A tryptophan on a β-strand, in company with two valines and a cysteine, gives this site its character. It belongs to a YCII-related domain-containing protein from Propionibacteriales, and the binder is a nanobody, numbered here sequentially along its chain. Every structure and every effect on binding described below comes from computation rather than experiment.

Target sequence: MQFLISVMGDETGTATPEELAATAEFNQRLEAAGQFVFVDGLAAPSTATVVDARGEAPVITDGPFLETKEYLAGFWIIEAPDRETALRLAAEGSKACNGVVEVRPFQTL

Starting nanobody: DVQLQESGGGLVQAGGSLRLSCAASGSISYFLQTGWWRQAPGKEREFVARILQNGTIELADSVKGRFTISIDSAENTLALQMNRLKPEDTAVYYCFAKFFSQYWGQGTQVTVSS

Co-folded model of the target and the binder:
């Protein structure tokens, strides 16, 4: 099963060298266990654009879909056999990056 | 907090070479991506070169065959070797690193005279 582990950040957040190292080590453990699928960070929400083309003409709006103090800053995609394993891995990731994470399973069907 | 500092910019004649370096307060190899962008006067900042965490290297078409990007693990620096420089390469060059945040250096000026 694949899970999305979303890292919540804010405009003031920066990593320390220790958090950078801990996250790199966590990623290496994920790879060694066959649990790593993908990891990346996102640019600030101010770089976002909302596109709605469901109507007759596209509507394009600068900025994020929702203005929030905390937002999706980055994410992992992991492979885990069940939700309990995914939550344990997410807890390791949360400690490593010193961030709040959200765990969501991908659709199985 | 992670910080980036560029060095190695300067004035050089067309056809010449420069080597830029970027020092980081964390291990440069631990970022998800590291690279170089540049900005010429009155223009948008543009991509030059990057290294992904898996070692994949990407170069802008305008610098392929002339520029080389590398990580020096012993010195903990990201380097940009710039050969066969052209006046069009004149810009402020910024070191860039990605984690769950973006990190930019202050920039180093490269000026290529004809």
């Amino acid at each position: 099963m694949q899970f999305l582990i979303s890292v919540m950040g804010d405009e003031t957040g920066t990593a320390t060298p220790e958090e950078l190292a801990a996250t790199a080590e966590f990623n290496q453990r994920l790879e060694a266990a066959g649990q790593f699928v993908f990891v990346d960070g996102l640019a600030a929400p101010s770089t976002a654009t909302v596109v709605d083309a469901r109507g007759e003409a596209p509507v394009i709006t600068d900025g994020p879909f929702l203005e929030t103090k905390e937002y999706l800053a980055g994410f992992w995609i992991i492979e885990a056999p069940d939700r309990e394993t995914a939550l344990r891995l997410a807890a390791e990731g949360s400690k490593a990056c010193n961030g709040v994470v959200e765990v969501r399973p991908f659709q199985t069907l | 907090d992670v910080q980036l500092q560029e060095s190695g910019g300067g004035l050089v004649q067309a056809g010449g070479s420069l080597r830029l370096s970027c020092a980081a307060s964390g291990s440069i190899s631990y970022f998800l991506q590291t690279g170089w962008w540049r900005q010429a006067p009155g223009k948008e900042r543009e991509f030059v070169a990057r290294i992904l965490q898996n070692g994949t290297i990407e170069l802008a078409d305008s610098v392929k065959g002339r520029f080389t990007i590398s990580i020096d693990s012993a010195e903990n620096t990201l380097a940009l070797q710039m050969n066969r420089l052209k006046p069009e390469d004149t810009a402020v060059y910024y070191c860039f690193a990605k984690f769950f945040s973006q990190y930019w250096g202050q920039g180093t000026q490269v000026t290529v005279s004809s």

At the outset, the binder's CDR3 sets Phe100 against the target's Val7, Val39, Asp40, Gly74, Trp76 and Cys97, while Lys98 forms a salt bridge with Asp40. CDR1 lies along the target helix bearing Leu20, and the binder's N-terminus meets the target loop at Thr14 and Ala15. Each round mutates the best design so far, the incumbent.

The binder bearing Y30F is predicted to hold the target less well than the incumbent. Either ring at this CDR1 position rests on the target's Leu20, Ala21 and Ala24, so the contacts offer no explanation. The lost hydroxyl may suit a spot partly open to water.

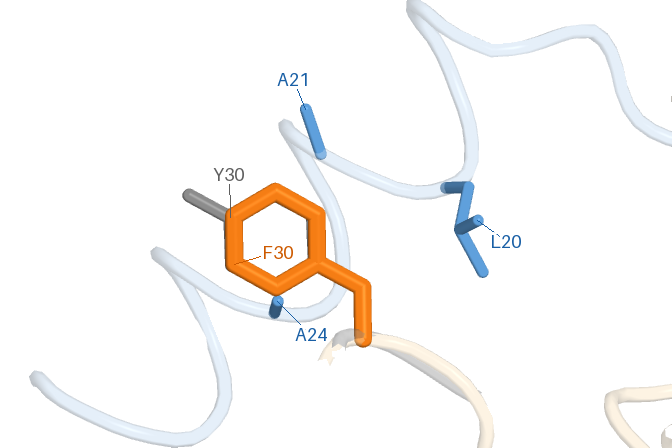
Y30F beside target Leu20, Ala21 and Ala24, with the old side chain gray, the new one orange and target residues blue. The close-ups each come from a single predicted structure, whose polar contacts are dashed; the text counts only contacts that most of the models share.

G26R, also in CDR1, compares far worse with the incumbent in the prediction. Glycine only grazes the target's Pro17 and Leu20, and with arginine the complex cannot be placed reliably. A long side chain may not fit here.

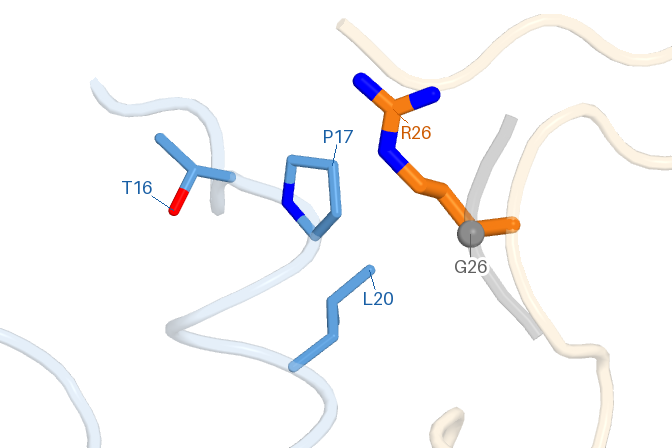
G26R with target Thr16, Pro17 and Leu20.

Judged against the incumbent, S101Y confers improved predicted binding. Serine in CDR3 scarcely reaches the target's Gly13 and Thr14, whereas tyrosine lies against both, plausibly because a flat ring suits the exposed backbone at a glycine.

The binder's neighbouring residues adjust: Phe99 gains a backbone hydrogen bond with target Gly41, Phe100 reaches Phe75, and Tyr103 takes over from Asp1 in hydrogen bonding to Thr14. Phe99 leaves Ala15, and Gln102 leaves Ala43. Tyr101 is carried forward.

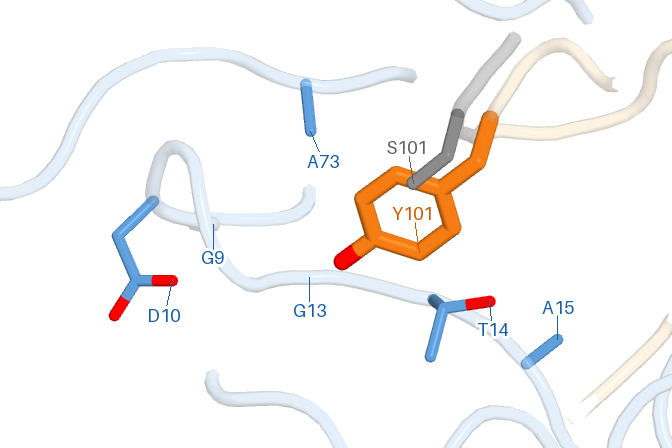
S101Y with target Gly13, Thr14 and Ala15.

According to the structural model, F100Y sharply decreases binding. Phenylalanine fills the largely nonpolar pocket around the target's Val7 and Trp76, but the tyrosine variant has no dependable pose. A buried hydroxyl would need both room and a partner, and may find neither.

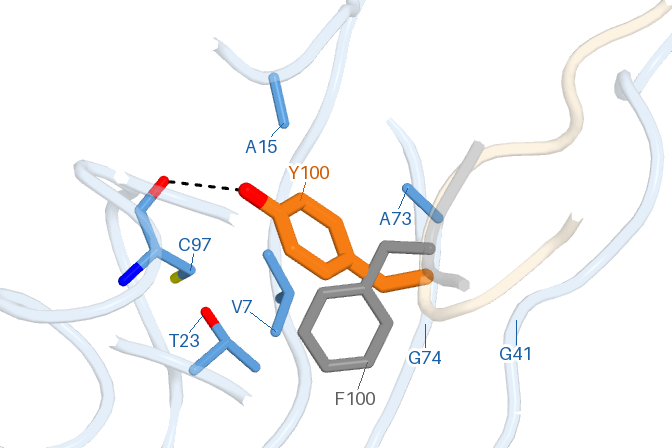
F100Y with target Val7, Gly74 and Cys97.

As far as predicted binding goes, F100R/Y101F is highly detrimental. No credible arrangement replaces the rings' contacts with the target's pocket and its Gly13 loop. Burying a charge at binder position 100 is the likelier problem, though the pair does not separate the causes.

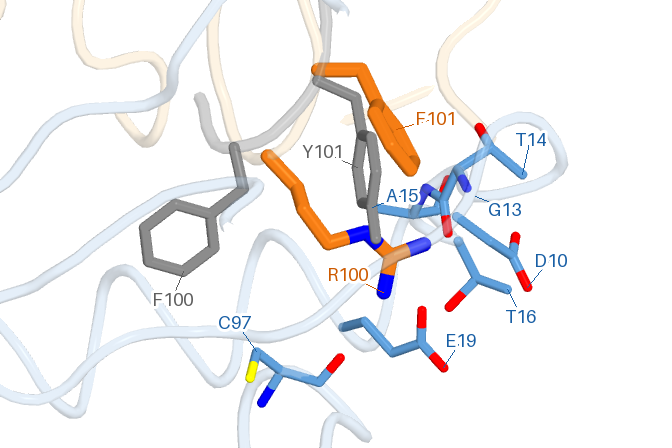
F100R/Y101F laid onto the earlier design's pose, with target Gly13, Thr14 and Cys97.

With F99V, the binder likely ranks far below the incumbent. Phe99 in CDR3 covers the target's Leu20 and Thr23 and bonds through its backbone to Gly41. Valine leaves the pose uncertain, perhaps because its short, branched side chain cannot span the gap to the helix.

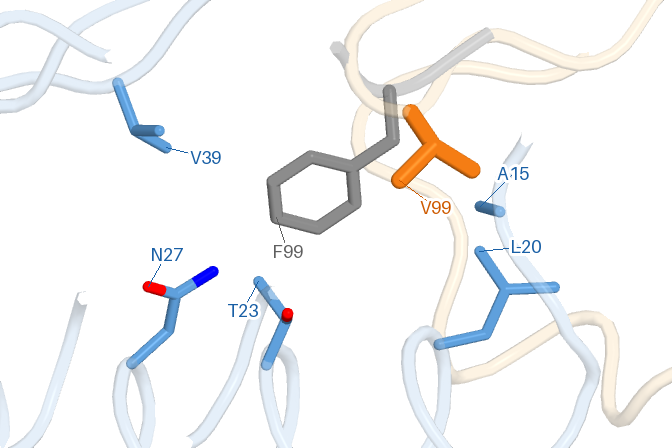
F99V with target Leu20, Thr23 and Val39.

The binder bearing F100M is expected to grip far less well than the incumbent. Methionine still meets the target's Val7, Val39, Gly74 and Phe75 but misses Asp40, Trp76 and Cys97, and binder Val2 loses touch with Pro17. A flexible hydrophobic chain appears to be a poor substitute for a broad ring.

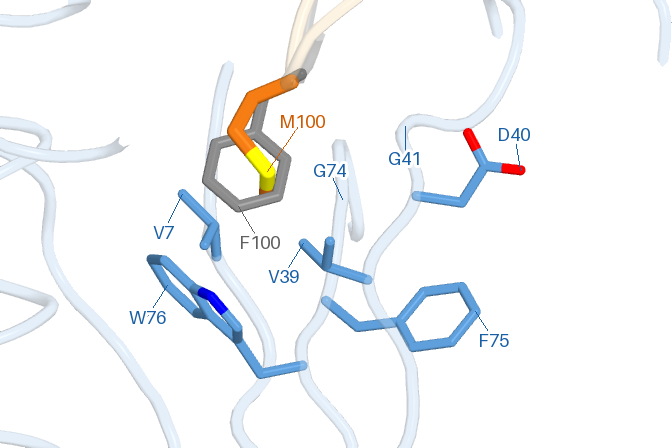
F100M with target Val7, Val39, Gly74 and Trp76.

Set beside the incumbent, F31H/L32Y is computed to be far worse. In CDR1, Phe31 rests on the target's Leu20, and Leu32 on Val39 and Asp40, while the variant finds no settled placement. Both mutations add polarity against greasy side chains, and either could be responsible.

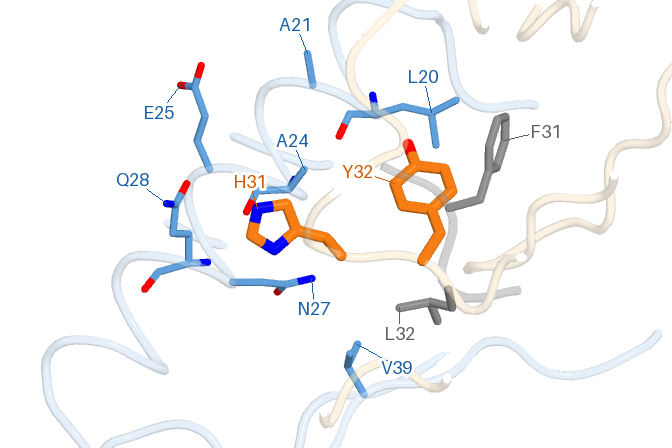
F31H/L32Y with target Leu20, Ala24 and Val39.

G26Y confers greatly diminished predicted binding relative to the incumbent. Tyrosine makes fuller contact than glycine with the target's Pro17 and Leu20, but the binder's N-terminus pays for it. Asp1 leaves Thr14, and Val2 loses both Pro17 and its backbone hydrogen bond with Ala15. The ring seems to crowd out an existing attachment.

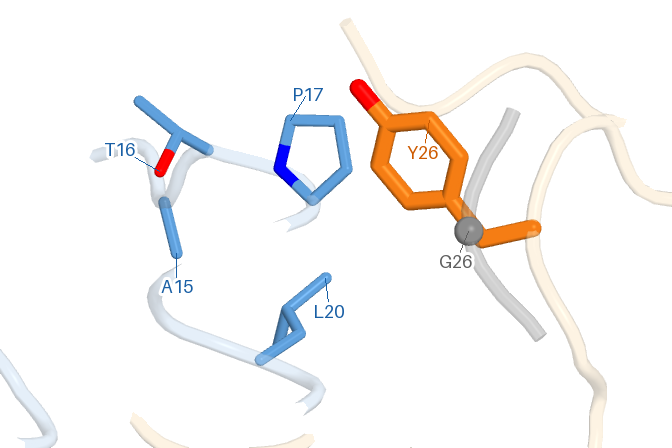
G26Y with target Ala15, Pro17 and Leu20.

In the model, F99M/Y101S decreases binding. Methionine keeps the target's Leu20 and Thr23 but not the backbone bond to Gly41, and serine exchanges ring packing for a hydrogen bond to the Gly13 backbone. Binder Asp1 reclaims Thr14 from Tyr103, and Phe100 leaves Phe75. Much of the rearrangement seen with S101Y is thus undone, though methionine may share the cost.

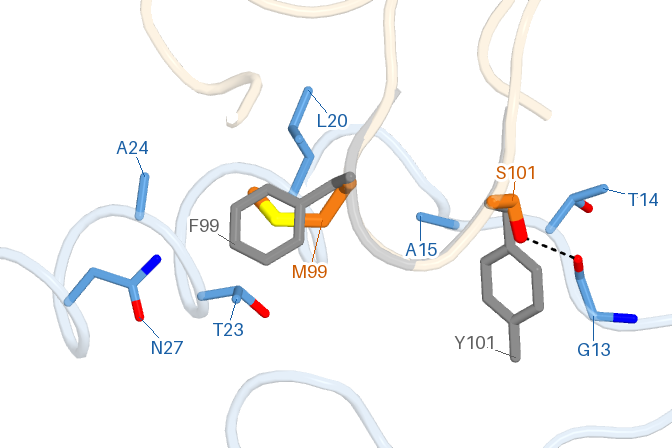
F99M/Y101S with target Gly13, Thr14, Leu20 and Thr23.

For predicted binding, F100H is severely detrimental. The contacts of phenylalanine with the target's pocket give way to an unresolved pose. Histidine is flat and aromatic, but probably too small and polar for these walls.

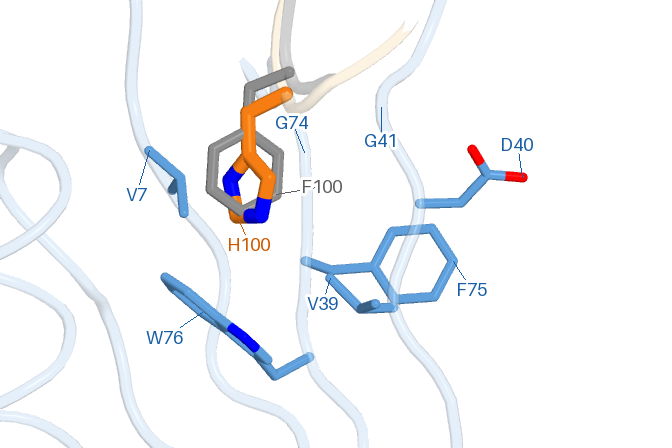
F100H with target Val7, Val39 and Trp76.

With Y30D, the binder likely ranks above the incumbent. Aspartate keeps the target's Leu20 and Ala24, gives up Ala21 and forms no new bond, so the contacts do not account for the gain. Together with Y30F, this suggests an exposed position where polarity matters more than a ring. Asp30 joins the incumbent.

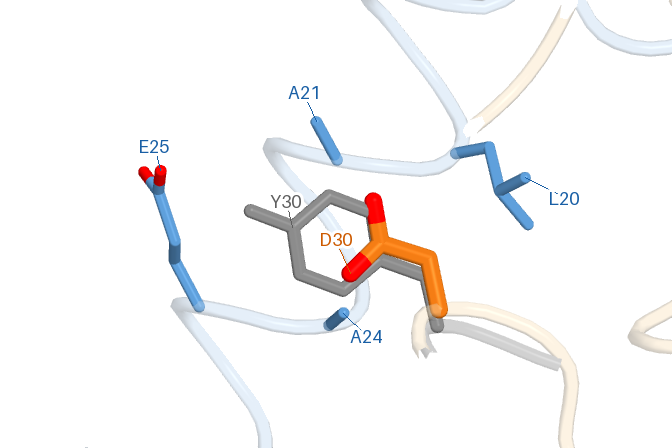
Y30D with target Leu20, Ala21, Ala24 and Glu25.

The binder bearing S27D/Y101F is predicted to bind more weakly than the incumbent. Aspartate in CDR1 merely brushes the target's Leu20, as serine does, and phenylalanine covers Gly13 and Thr14 like tyrosine. These unchanged contacts cannot tell whether the added charge or the missing hydroxyl is at fault.

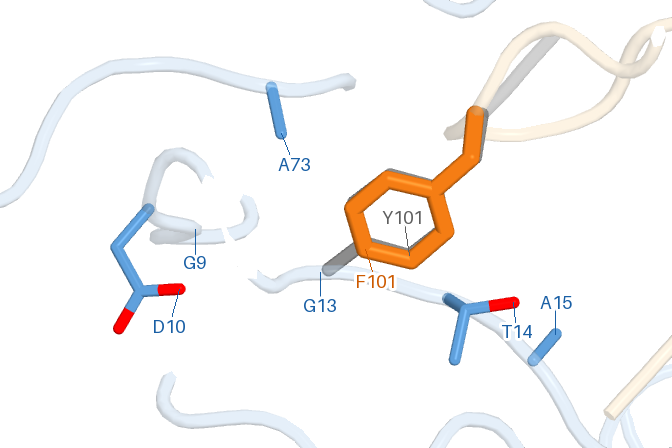
Y101F, from S27D/Y101F, with target Gly13, Thr14 and Ala15.

F100G comes out far worse than the incumbent in the calculation, with no trustworthy pose. Glycine offers nothing to the target's Val7, Trp76 and their neighbours, presumably leaving the pocket empty and CDR3 looser.

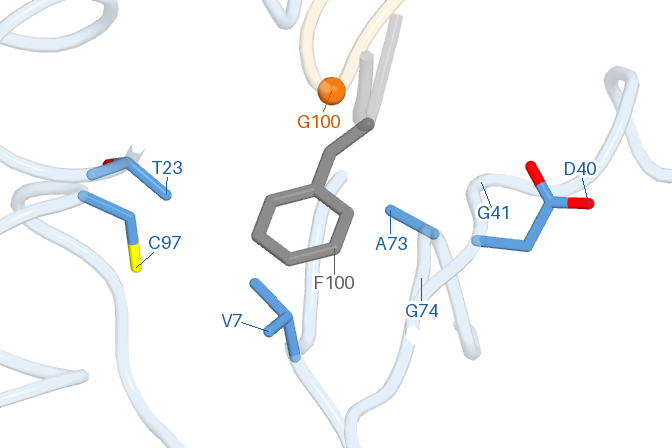
F100G laid onto the earlier design's pose, with target Val7, Gly74 and Cys97.

Measured against the incumbent, F100L/Y101F confers much poorer modelled binding. Leucine retains the target's Val7, Gly74 and Cys97 but loses Val39, Asp40, Phe75 and Trp76. Binder position 101 keeps its loop contacts, and Phe99 regains Ala15. An underfilled pocket is the natural reading, although leucine is not tested alone.

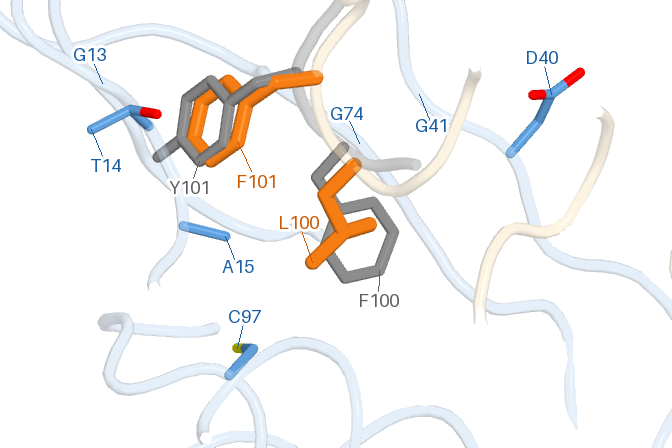
F100L/Y101F with target Gly13, Thr14, Gly74 and Cys97.

According to the model, F100Y, now on the Asp30 background, greatly decreases binding. This time a pose emerges: tyrosine touches the target's Val7, Gly74, Trp76 and Cys97 but not Val39, Asp40 or Phe75, while binder Phe99 picks up Ala15. The hydroxyl apparently prevents the ring from seating as phenylalanine does.

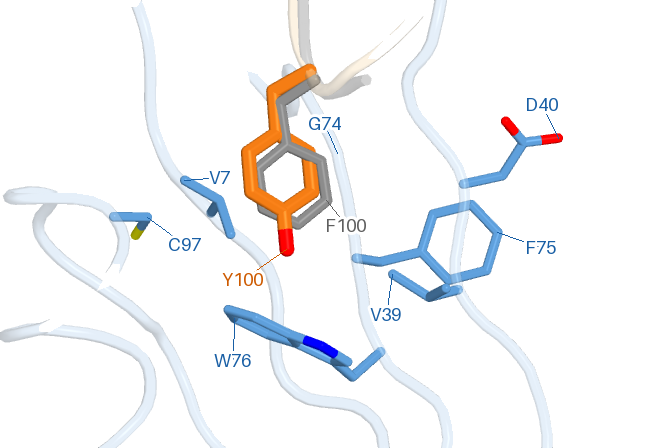
F100Y with target Val7, Val39, Asp40 and Trp76.

Where predicted binding is concerned, S27A/F31P is strongly detrimental. Ser27 only skims the target's Leu20, whereas Phe31 sits on it, and the variant's placement is unreliable. Proline removes that ring and constrains the CDR1 backbone, a plausible but unisolated cause.

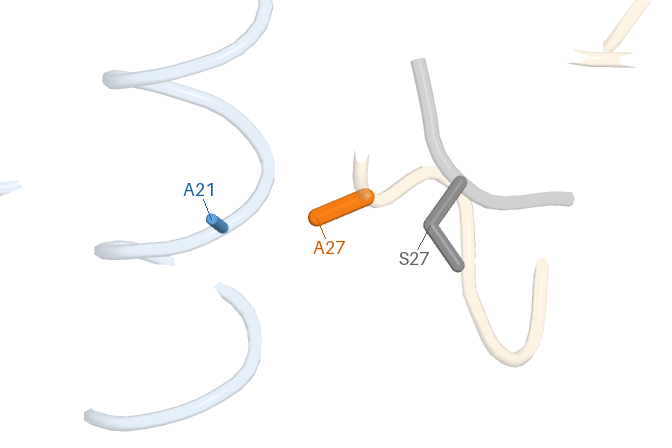
S27A, from S27A/F31P, with target Ala21.

With L32F/Q102E, the binder likely ranks above the incumbent. Phenylalanine preserves leucine's contacts with the target's Val39 and Asp40 and extends to Thr23. Glutamate in CDR3 settles against Ala43, where glutamine has no lasting contact. Binder Phe99 regains Ala15, while Phe100 lets go of Phe75. The larger ring may bridge strand and helix, but the credit belongs to the pair, and both are kept.

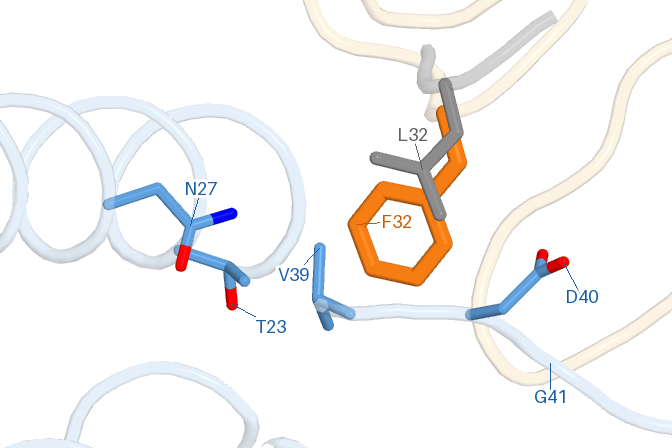
L32F, from L32F/Q102E, with target Thr23, Val39 and Asp40.

The binder bearing G26R, on this newer background, is predicted to adhere far less well than the incumbent. Unlike glycine, arginine presses on the target's Pro17 and Leu20, and binder Gln53 gains a hydrogen bond to Asn27. However, Asp1 and Tyr103 lose their hold on Thr14, and Val2 loses its backbone bond with Ala15. As with tyrosine, bulk here seems to dislodge the N-terminus.

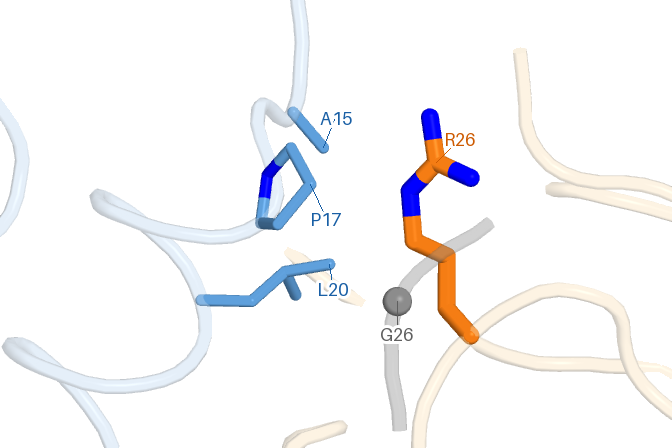
G26R with target Ala15, Pro17 and Leu20.

The best design overall carries Y30D/L32F/S101Y/Q102E. It is predicted to bind far better than the starting nanobody, and its interface is modelled with confidence.

Final nanobody: DVQLQESGGGLVQAGGSLRLSCAASGSISDFFQTGWWRQAPGKEREFVARILQNGTIELADSVKGRFTISIDSAENTLALQMNRLKPEDTAVYYCFAKFFYEYWGQGTQVTVSS

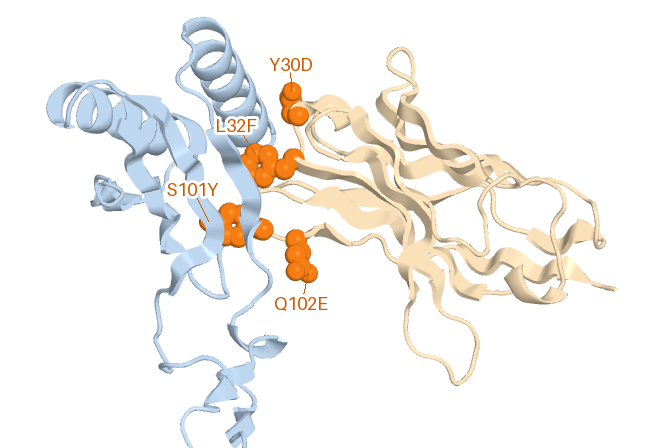
The whole final complex, with the target pale blue, the binder pale orange and side chains that differ from the start as orange spheres.

The predictions favor, above all, phenylalanine at binder position 100, in the target pocket lined by Val7, Val39, Gly74, Trp76 and Cys97. Every replacement tried, whether smaller, aliphatic, polar or charged, fares far worse. They also favor Phe99 and Phe31 on the target's Leu20 helix, Tyr101 over its Gly13 and Thr14, and a small polar aspartate at binder position 30. Phe32, against the target's Thr23, Val39 and Asp40, is favored in combination with Glu102 beside Ala43.

Around this core, the preferred design keeps hydrogen bonds from binder Val2 and Tyr103 to the target's Thr14–Ala15 loop and from Gln53 to the Val39 backbone, along with the salt bridge from Lys98 to Asp40, though none is tested directly. The predictions argue against polarity in the pocket, against shrinking the rings that cover the helix, and against bulk at binder Gly26, where new contacts come at the expense of the N-terminal hold on the target.